# Recognizing a mixed hydrophobic and charged surface: a nanobody against a Dyadobacter lipoprotein

The site on this Dyadobacter lipoprotein posed a problem of mixed chemistry. Its strands and an adjoining loop placed hydrophobic side chains among hydroxyl groups and charges of both signs. A binder had to cover the former without stripping the latter of hydrogen-bonding partners. All structures and binding effects described here were computed and would need to be confirmed by experiment.

Target sequence, possibly a single domain: MKAQKLPLLISLLLVAGSNACEPGPGRKDINCTEEFRTVGVKISGEPLSDYYTIRLSTSDTIRAKPGIEPSSGWYWILDDSYKELLKNRKEVFRFIGKRGNATVVDEEYLIEADHCHINKVSGKDEI

Starting nanobody: QVQLVESGGGLVQPGGSLRLSCVASGFALRTNHMNWFRQAPGKEREFVAGVTKTRRFTYYADSVKGRFTVSRDDAKNTVYLQMNSLKPEDTGVYYCKRLPVDPEFDLWGQGTQVTVSS

Here is the predicted structure of the unmutated complex.
């Protein structure tokens, strides 16, 4: 008689992080999270002396509003205040970071917005 | 000298196609993002299409999505705009523009005329 071994089921306890709620069909009765979403990048090494975002389709320079300051090497790229600008589309943004007169970061980001929030589609989290 | 020269414009009927070229001289294209713009008579220049220096992304104005395709060949120092299903509202002078790391060194091409009419 051959004994069949059953595979052991391993129960994983997942710590659920906060996430955007996308519960339903494409109807406009979907509630958004109250999150104010921000896209940023962590830059190692010495602090950048200047940084900004360029919307490539317009060449417009975009800067964080007063009161948004770098912290622990994290730098602002874009946030939910641009949700309406990007509604139902994807656009490419360029992040520039400087130390003195030198450009030390030049990175491309694909960012979209849905009904609720902006989302980074592509681009580095850390450099 | 450092310059961008567009070519391939002309007169075409609605529904037709054209392929524009933009040849860079005096610098390497590969270090620049590249945009196409157009300008109708009496109007401001408007964005048409662009491609990043890495080629990871192409991006388009809503009015041309699905009809126009931007591409680049860095070995030939050239960026292209393939324009299909042309409409009269696509008429204008088409310019390429380089976008180097330092925006102080942005550069426009001379332009090429595209006319879409019966």
């Amino acid at each position: 008689m051959k004994a069949q071994k059953l595979p052991l089921l391993i129960s994983l306890l997942l710590v659920a992080g906060s996430n955007a709620c996308e519960p339903g069909p494409g109807r406009k009765d979907i509630n958004c999270t109250e999150e104010f979403r921000t896209v940023g990048v962590k830059i190692s090494g010495e602090p950048l002396s200047d940084y900004y975002t360029i919307r490539l389709s317009t060449s417009d320079t975009i800067r964080a509003k007063p009161g948004i300051e770098p912290s622990s090497g994290w730098y602002w790229i874009l946030d939910d205040s641009y949700k309406e600008l990007l509604k139902n589309r994807k656009e490419v943004f360029r992040f520039i970071g400087k130390r003195g007169n030198a450009t030390v970061v030049d990175e491309e980001y694909l960012i979209e917005a849905d009904h609720c929030h902006i989302n980074k589609v592509s681009g580095k989290d850390e450099i | 000298q450092v310059q961008l020269v567009e070519s391939g414009g002309g007169l075409v009927q609605p529904g037709g196609s054209l392929r524009l070229s933009c040849v860079a001289s005096g610098f390497a294209l590969r270090t620049n993002h590249m945009n196409w713009f157009r300008q109708a008579p009496g109007k401001e220049r408007e964005f048409v299409a662009g491609v990043t220096k890495t080629r990871r992304f192409t991006y388009y104005a809503d009015s041309v999505k699905g009809r126009f395709t931007v591409s680049r060949d860095d070995a030939k120092n050239t960026v292209y705009l393939q324009m299909n299903s042309l409409k009269p509202e696509d008429t204008g002078v088409y310019y390429c523009k380089r976008l180097p790391v330092d925006p102080e060194f942005d550069l426009w091409g001379q332009g090429t005329q595209v006319t879409v009419s019966s």

Residues are numbered sequentially along each chain, without an antibody numbering scheme. Each design was compared with its parent, the best design up to that point. Changes always refer to the binder.

## Asp102Pro

Asp102, in CDR3, had no stable contact with the target. The predicted effect of proline was neutral, although its backbone hydrogen-bonded to target Thr103. The parent was kept.

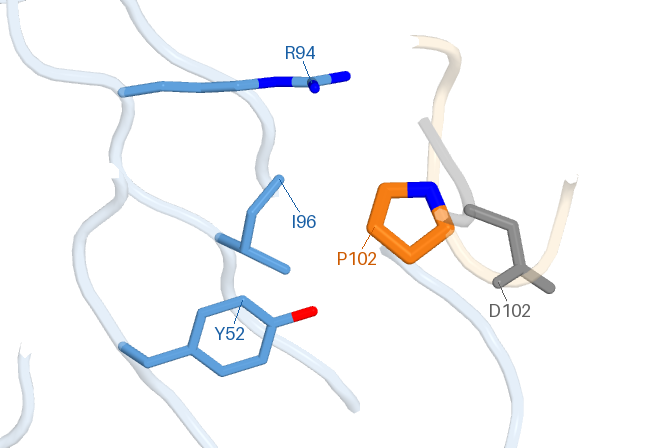
Asp102Pro near target Tyr52, Arg94 and Ile96, with the old side chain gray, the new one orange and target residues blue. Only one of the repeated predictions is pictured each time, with dashes for its possible hydrogen bonds; the text goes by what most predictions agree on, which may be fewer bonds.

## Phe57Tyr and Val101Pro

Phe57 in CDR2 lay against target Val92, Glu108, Leu110 and Ser122, while Val101 in CDR3 touched target Thr103. The pair was predicted to improve binding and was carried forward.

Tyr57 still covered Val92, Glu108 and Leu110, and it replaced binder Arg56 as the hydrogen-bond partner of Ser122. Pro101 packed against target Arg94 and Thr103, its backbone bonding to target Tyr52, and binder Asp102 gained a salt bridge to target Lys98. Tyrosine plausibly suited a hydrophobic patch with a polar rim, but either change could have contributed.

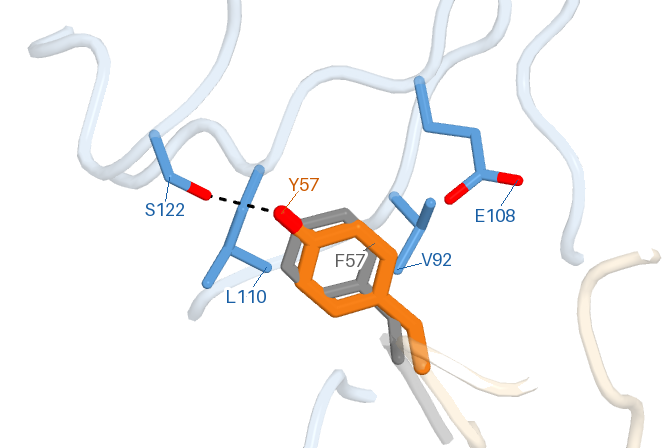
Phe57Tyr with target Val92, Glu108, Leu110 and Ser122.

## Asp102Pro in the Tyr57, Pro101 parent

Asp102 now paired with target Lys98. Here the predicted effect of proline was strongly negative, and the parent stayed.

Pro102 touched target Ile96 and bonded to Thr103 through its backbone, but the salt bridge was gone, as were backbone bonds from binder Leu99 and Pro101 to target Arg94 and Tyr52. The same change probably cost more because this loop had more to lose.

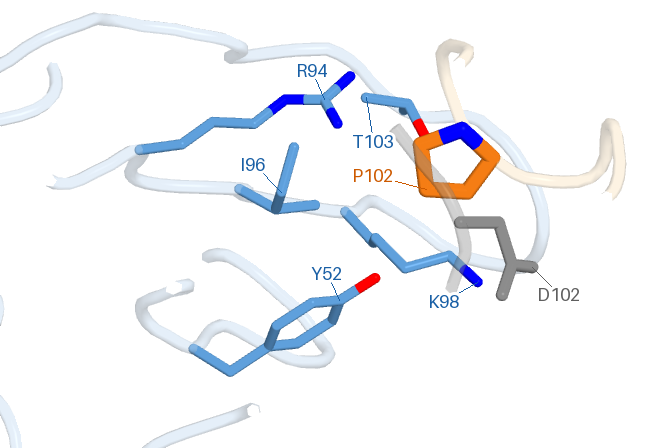
Asp102Pro with target Tyr52, Arg94, Ile96, Lys98 and Thr103.

## Ala28Thr, His33Asp and Asp102Pro

In CDR1, Ala28 made no lasting contact, whereas His33 packed against target Leu56, Arg94 and Glu108 and hydrogen-bonded to Arg94. Asp102 held its bridge to target Lys98. The predicted effect was positive, and all three changes entered the parent.

Asp33 stayed against Leu56 and formed a salt bridge with Arg94, despite the like charge of Glu108 nearby. Binder Leu99 gained packing against target Leu56 and Ser59. Thr28 remained uninvolved, Pro102 only grazed the target, and CDR3 again lost backbone bonds. Since proline alone had been harmful in this parent, the CDR1 changes apparently compensated, most plausibly through the new charge pair.

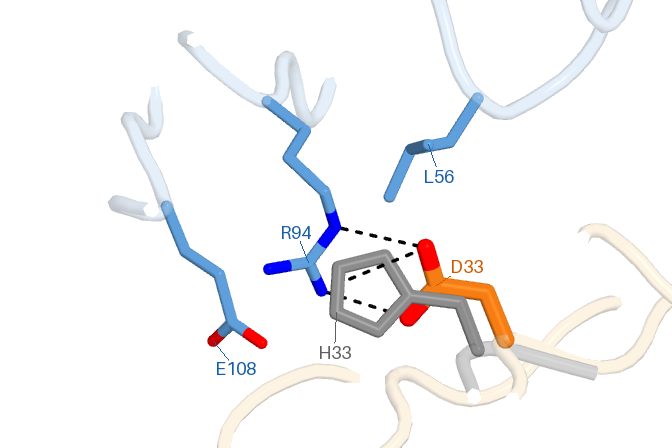
His33Asp with target Leu56, Arg94 and Glu108.

## Arg55Leu

Arg55 in CDR2 had no persistent partner on the target. Leucine was predicted to impair binding severely and was not retained. It made no stable contact either, but the binder shifted and its Leu99 left target Leu56. The local contacts did not explain why.

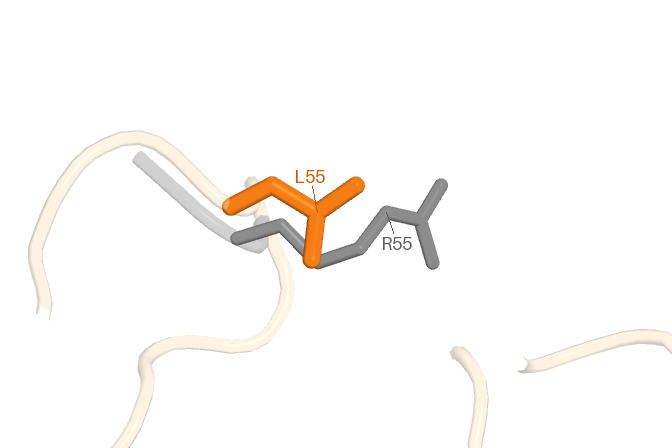
Arg55Leu, with no target residue close enough to draw.

## Arg56Lys, Tyr59Thr and Lys97Thr

In CDR2, Arg56 brushed target Glu108, and Tyr59 rested on target Leu56, Ser57 and Val92. Lys97 in CDR3 hydrogen-bonded to target Ser59. The predicted effect was strongly negative, so the parent stood.

No reliable binding arrangement emerged. Threonine may have been too small to replace the ring, though the other changes could share responsibility.

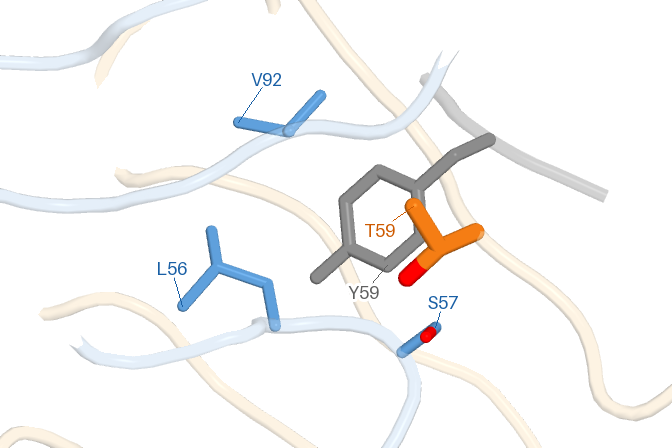
Tyr59Thr with target Leu56, Ser57 and Val92.

## Thr31Asn

Thr31 in CDR1 did not engage the target consistently. Asparagine left predicted binding essentially unchanged and likewise found no partner. It was not adopted.

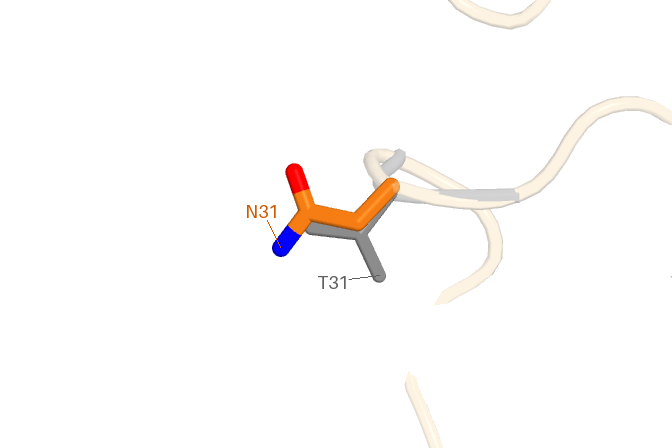
Thr31Asn, with the old binder laid onto the new pose and no target residue close enough to draw.

## Thr52Asp and Leu99Phe

Thr52 in CDR2 packed against target Glu108, and Leu99 in CDR3 against target Leu56 and Ser59. Together the changes were predicted to impair binding greatly, and both were dropped.

The complex could not be modelled with confidence. A carboxylate beside Glu108 would be expected to repel it, but that effect could not be separated from the added bulk of phenylalanine.

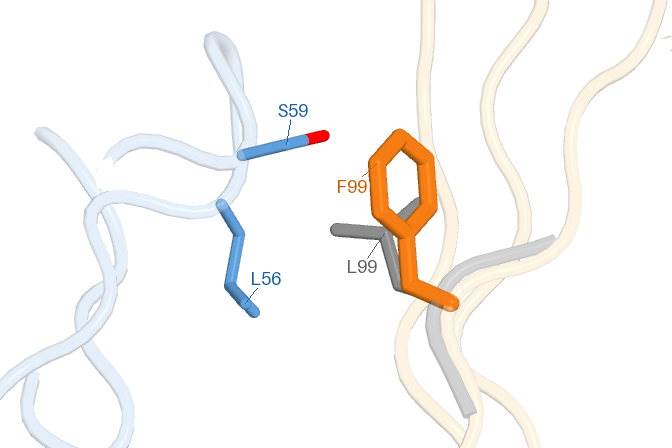
Leu99Phe with target Leu56 and Ser59, the variant laid onto the parent's pose.

## Thr58Ser, Pro100Asp and Phe105Asn

Thr58 in CDR2 and Pro100 and Phe105 in CDR3 all lacked stable target contacts. The predicted effect was positive, making this design the new parent.

None of the replacements engaged the target, but binder Pro101 gained packing against target Ile54 and Ile96. An adjustment of CDR3 was a possible cause, though no single change could be credited.

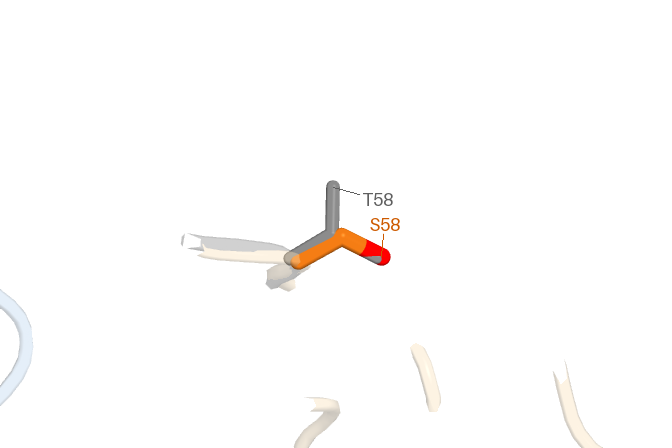
Thr58Ser, with no target residue close enough to draw.

## Thr31Asn in the Ser58, Asp100, Asn105 parent

Thr31 still had no regular partner. Once more the predicted effect was negligible, and Asn31 made no lasting contact. Threonine remained.

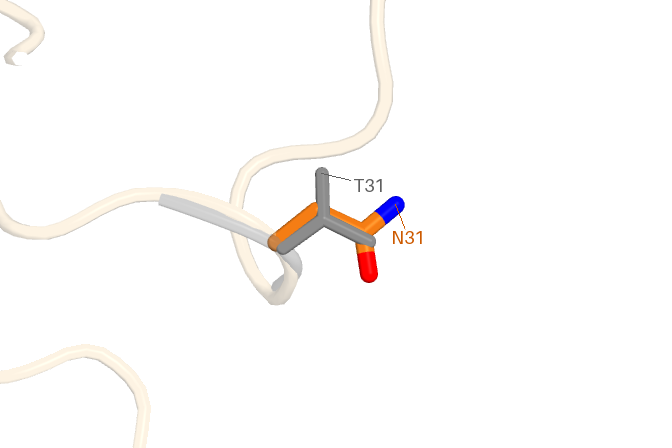
Thr31Asn, with no target residue near enough to show.

## Asn35Gln and Tyr57His

Asn35 in CDR1 hydrogen-bonded to the backbone of target Leu56. Tyr57 covered target Val92, Glu108 and Leu110 and bonded to Ser122. A large negative effect was predicted, and neither change was kept.

Gln35 preserved the backbone bond, and His57 kept the packing partners but lost Ser122. Binder Asp33, Lys53 and Pro101 also lost packing. Histidine may have been too short and polar, or the longer glutamine may have displaced its neighbours.

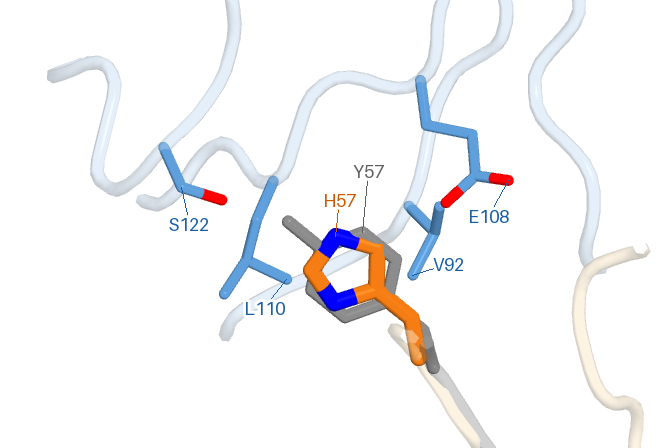
Tyr57His with target Val92, Glu108, Leu110 and Ser122.

## Tyr57Ile, Leu99Phe and Pro103Val

Tyr57 spanned the same patch, Leu99 touched target Leu56, and Pro103 in CDR3 skimmed target Ser59 and Thr61. This combination was predicted to impair binding sharply and was set aside.

Of the tyrosine's partners, Ile57 retained only Val92. Phe99 spread over target Ile54, Leu56 and Ser59, Val103 had no stable contact, and binder Thr54 lost its hold on target Glu108. The result was consistent with a need for a broad ring at position 57, without isolating it.

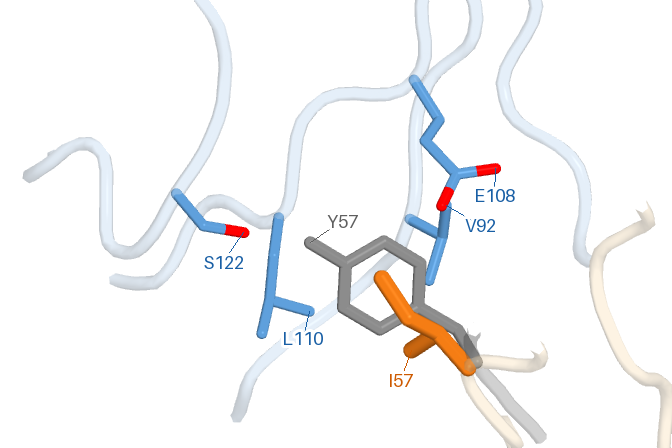
Tyr57Ile with target Val92, Glu108, Leu110 and Ser122.

## Arg30Ser

Arg30 in CDR1 made no sustained contact. Serine was predicted to leave binding about the same, and the parent was kept. Ser30 stayed uninvolved, although binder Thr52 gained a hydrogen bond to target Glu108 and binder Pro103 reached target Ile54.

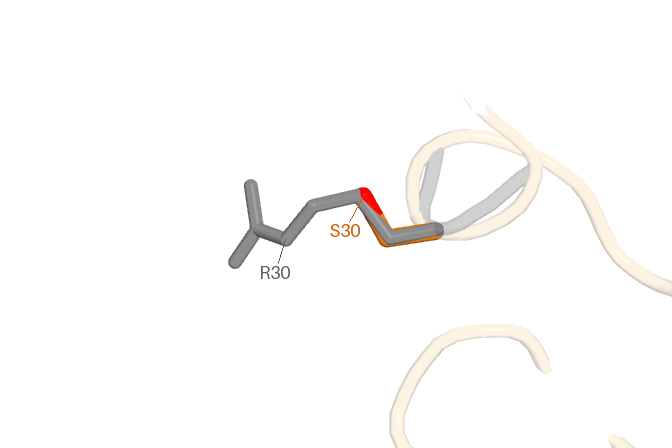
Arg30Ser, with no target residue close enough to draw.

## Arg56Lys, Tyr59His and Asp106Tyr

Arg56 lightly touched target Glu108, Tyr59 lay on target Leu56, Ser57 and Val92, and binder Asp106 in CDR3 grazed target Ser59. The predicted effect was markedly negative, leaving the parent in place.

Lys56 remained marginal and Tyr106 packed against Ser59, while His59 no longer reached Val92. Reduced hydrophobic cover was a plausible contributor.

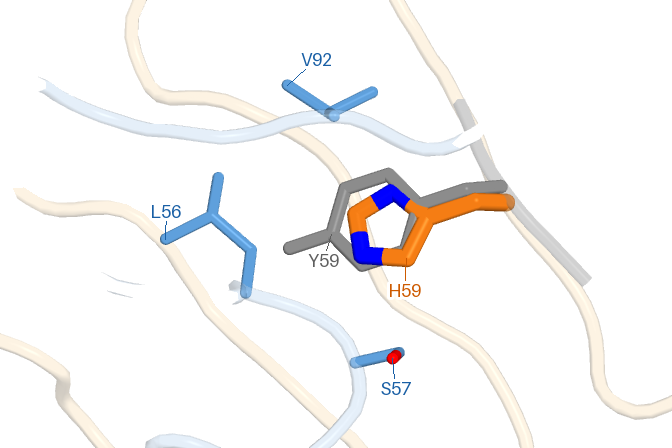
Tyr59His with target Leu56, Ser57 and Val92.

## Asn32Tyr

Asn32 in CDR1 had no stable target contact. Tyrosine was predicted to improve binding and joined the parent.

Tyr32 found no partner itself, but the binder shifted. Binder Pro103 now packed against target Ser59, and binder Asp106 replaced Lys97 in hydrogen-bonding to it. Binder Tyr59 left target Ser57, and Pro101 left target Ile96. The benefit seemed indirect, and these exchanges did not clearly account for it.

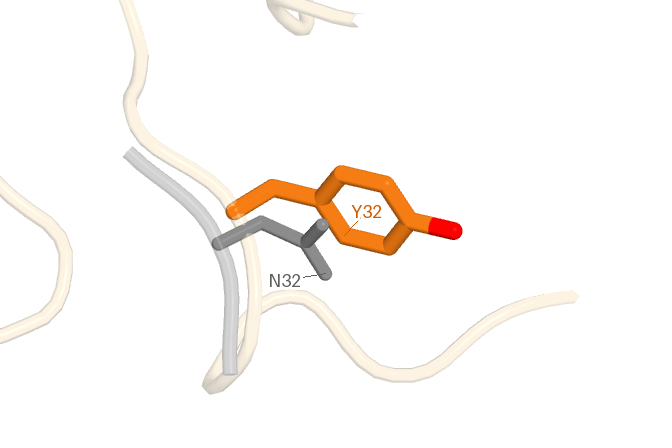
Asn32Tyr, with no target residue close enough to draw.

## Tyr59Asn, Pro103Ala and Asp106Ser

Tyr59 covered target Leu56 and Val92, while binder Pro103 and Asp106 held target Ser59. The changes were predicted to impair binding heavily and were discarded.

The binder moved, and Asn59 only skimmed target Ser57, Lys90, Glu91 and Val92. Ala103 kept its packing, but Ser106 lost the hydrogen bond, which binder Lys97 resumed. Removing the ring probably contributed, as in the other designs lacking Tyr59.

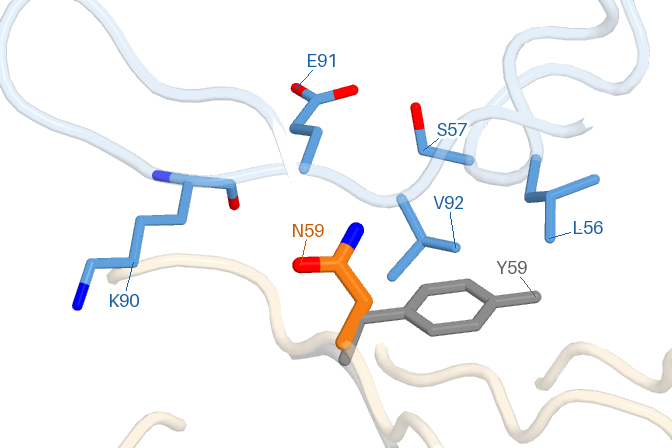
Tyr59Asn with target Leu56, Ser57, Lys90, Glu91 and Val92.

## Thr54Glu and Lys97Tyr

Thr54 in CDR2 packed against and hydrogen-bonded to target Glu108. Lys97 lay at the margin of target Thr58 and Ser59. The predicted effect was strongly negative, and the parent was retained.

Glu54 made no stable contact, perhaps repelled by Glu108. Tyr97 packed against Ser59 in a shifted complex, where binder Pro103 and Asp106 lost that serine and binder Tyr59 lost target Val92. Either repulsion or crowding could have been responsible.

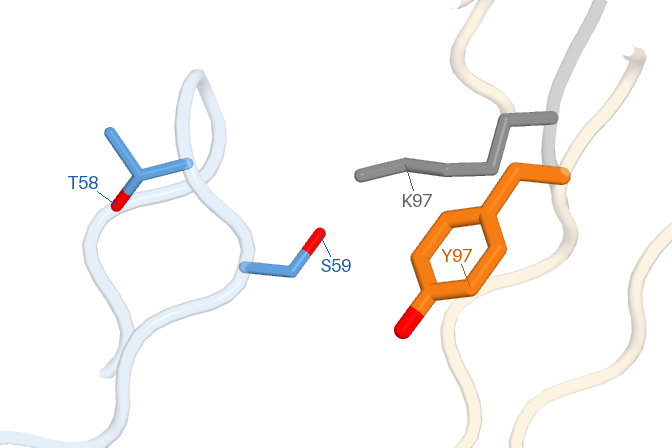
Lys97Tyr with target Thr58 and Ser59.

## The resulting nanobody

The best design overall carried Ala28Thr, Asn32Tyr, His33Asp, Phe57Tyr, Thr58Ser, Pro100Asp, Val101Pro, Asp102Pro and Phe105Asn. Its interface was modelled with confidence, and it was predicted to bind far better than the starting nanobody.

Final sequence: QVQLVESGGGLVQPGGSLRLSCVASGFTLRTYDMNWFRQAPGKEREFVAGVTKTRRYSYYADSVKGRFTVSRDDAKNTVYLQMNSLKPEDTGVYYCKRLDPPPENDLWGQGTQVTVSS

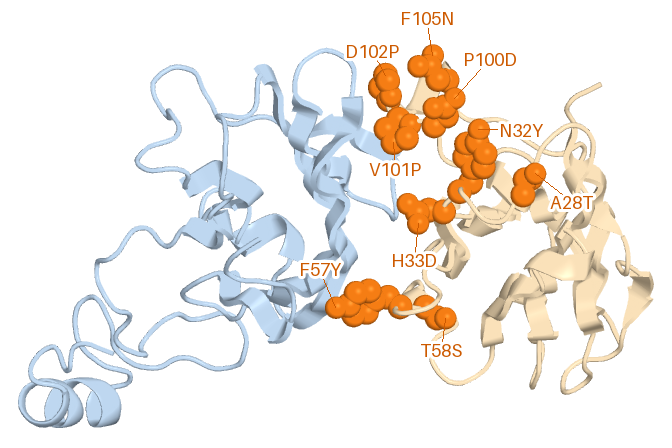
The final complex, with the target pale blue, the binder pale orange and side chains that differ from the start as orange spheres.

## What the target asked of a binder

The predictions favored large aromatic side chains at binder positions 57 and 59. Tyr57 covered target Val92, Glu108 and Leu110 while bonding to Ser122, and Tyr59 covered target Leu56 and Val92. Binder Phe47, Leu99, Pro101 and Pro103 extended the packing along the target segment from Ile54 to Ser59.

Around this packing, the favored design matched polar groups. Binder Asp33 paired with target Arg94, Lys53 with target Asp106, and Arg56 with target Glu108, which also contacted the small, neutral Thr52 and Thr54. Binder Asn35 bonded to the backbone of target Leu56, and binder Asp106 to target Ser59.

The predictions disfavored designs with smaller residues at binder positions 57 or 59, acids at 52 or 54, or phenylalanine at 99, although each was tested only alongside other changes. Positions without direct contacts also needed care: the changes at 30 and 31 were neutral, but the models favored tyrosine at 32 and strongly preferred arginine to leucine at 55.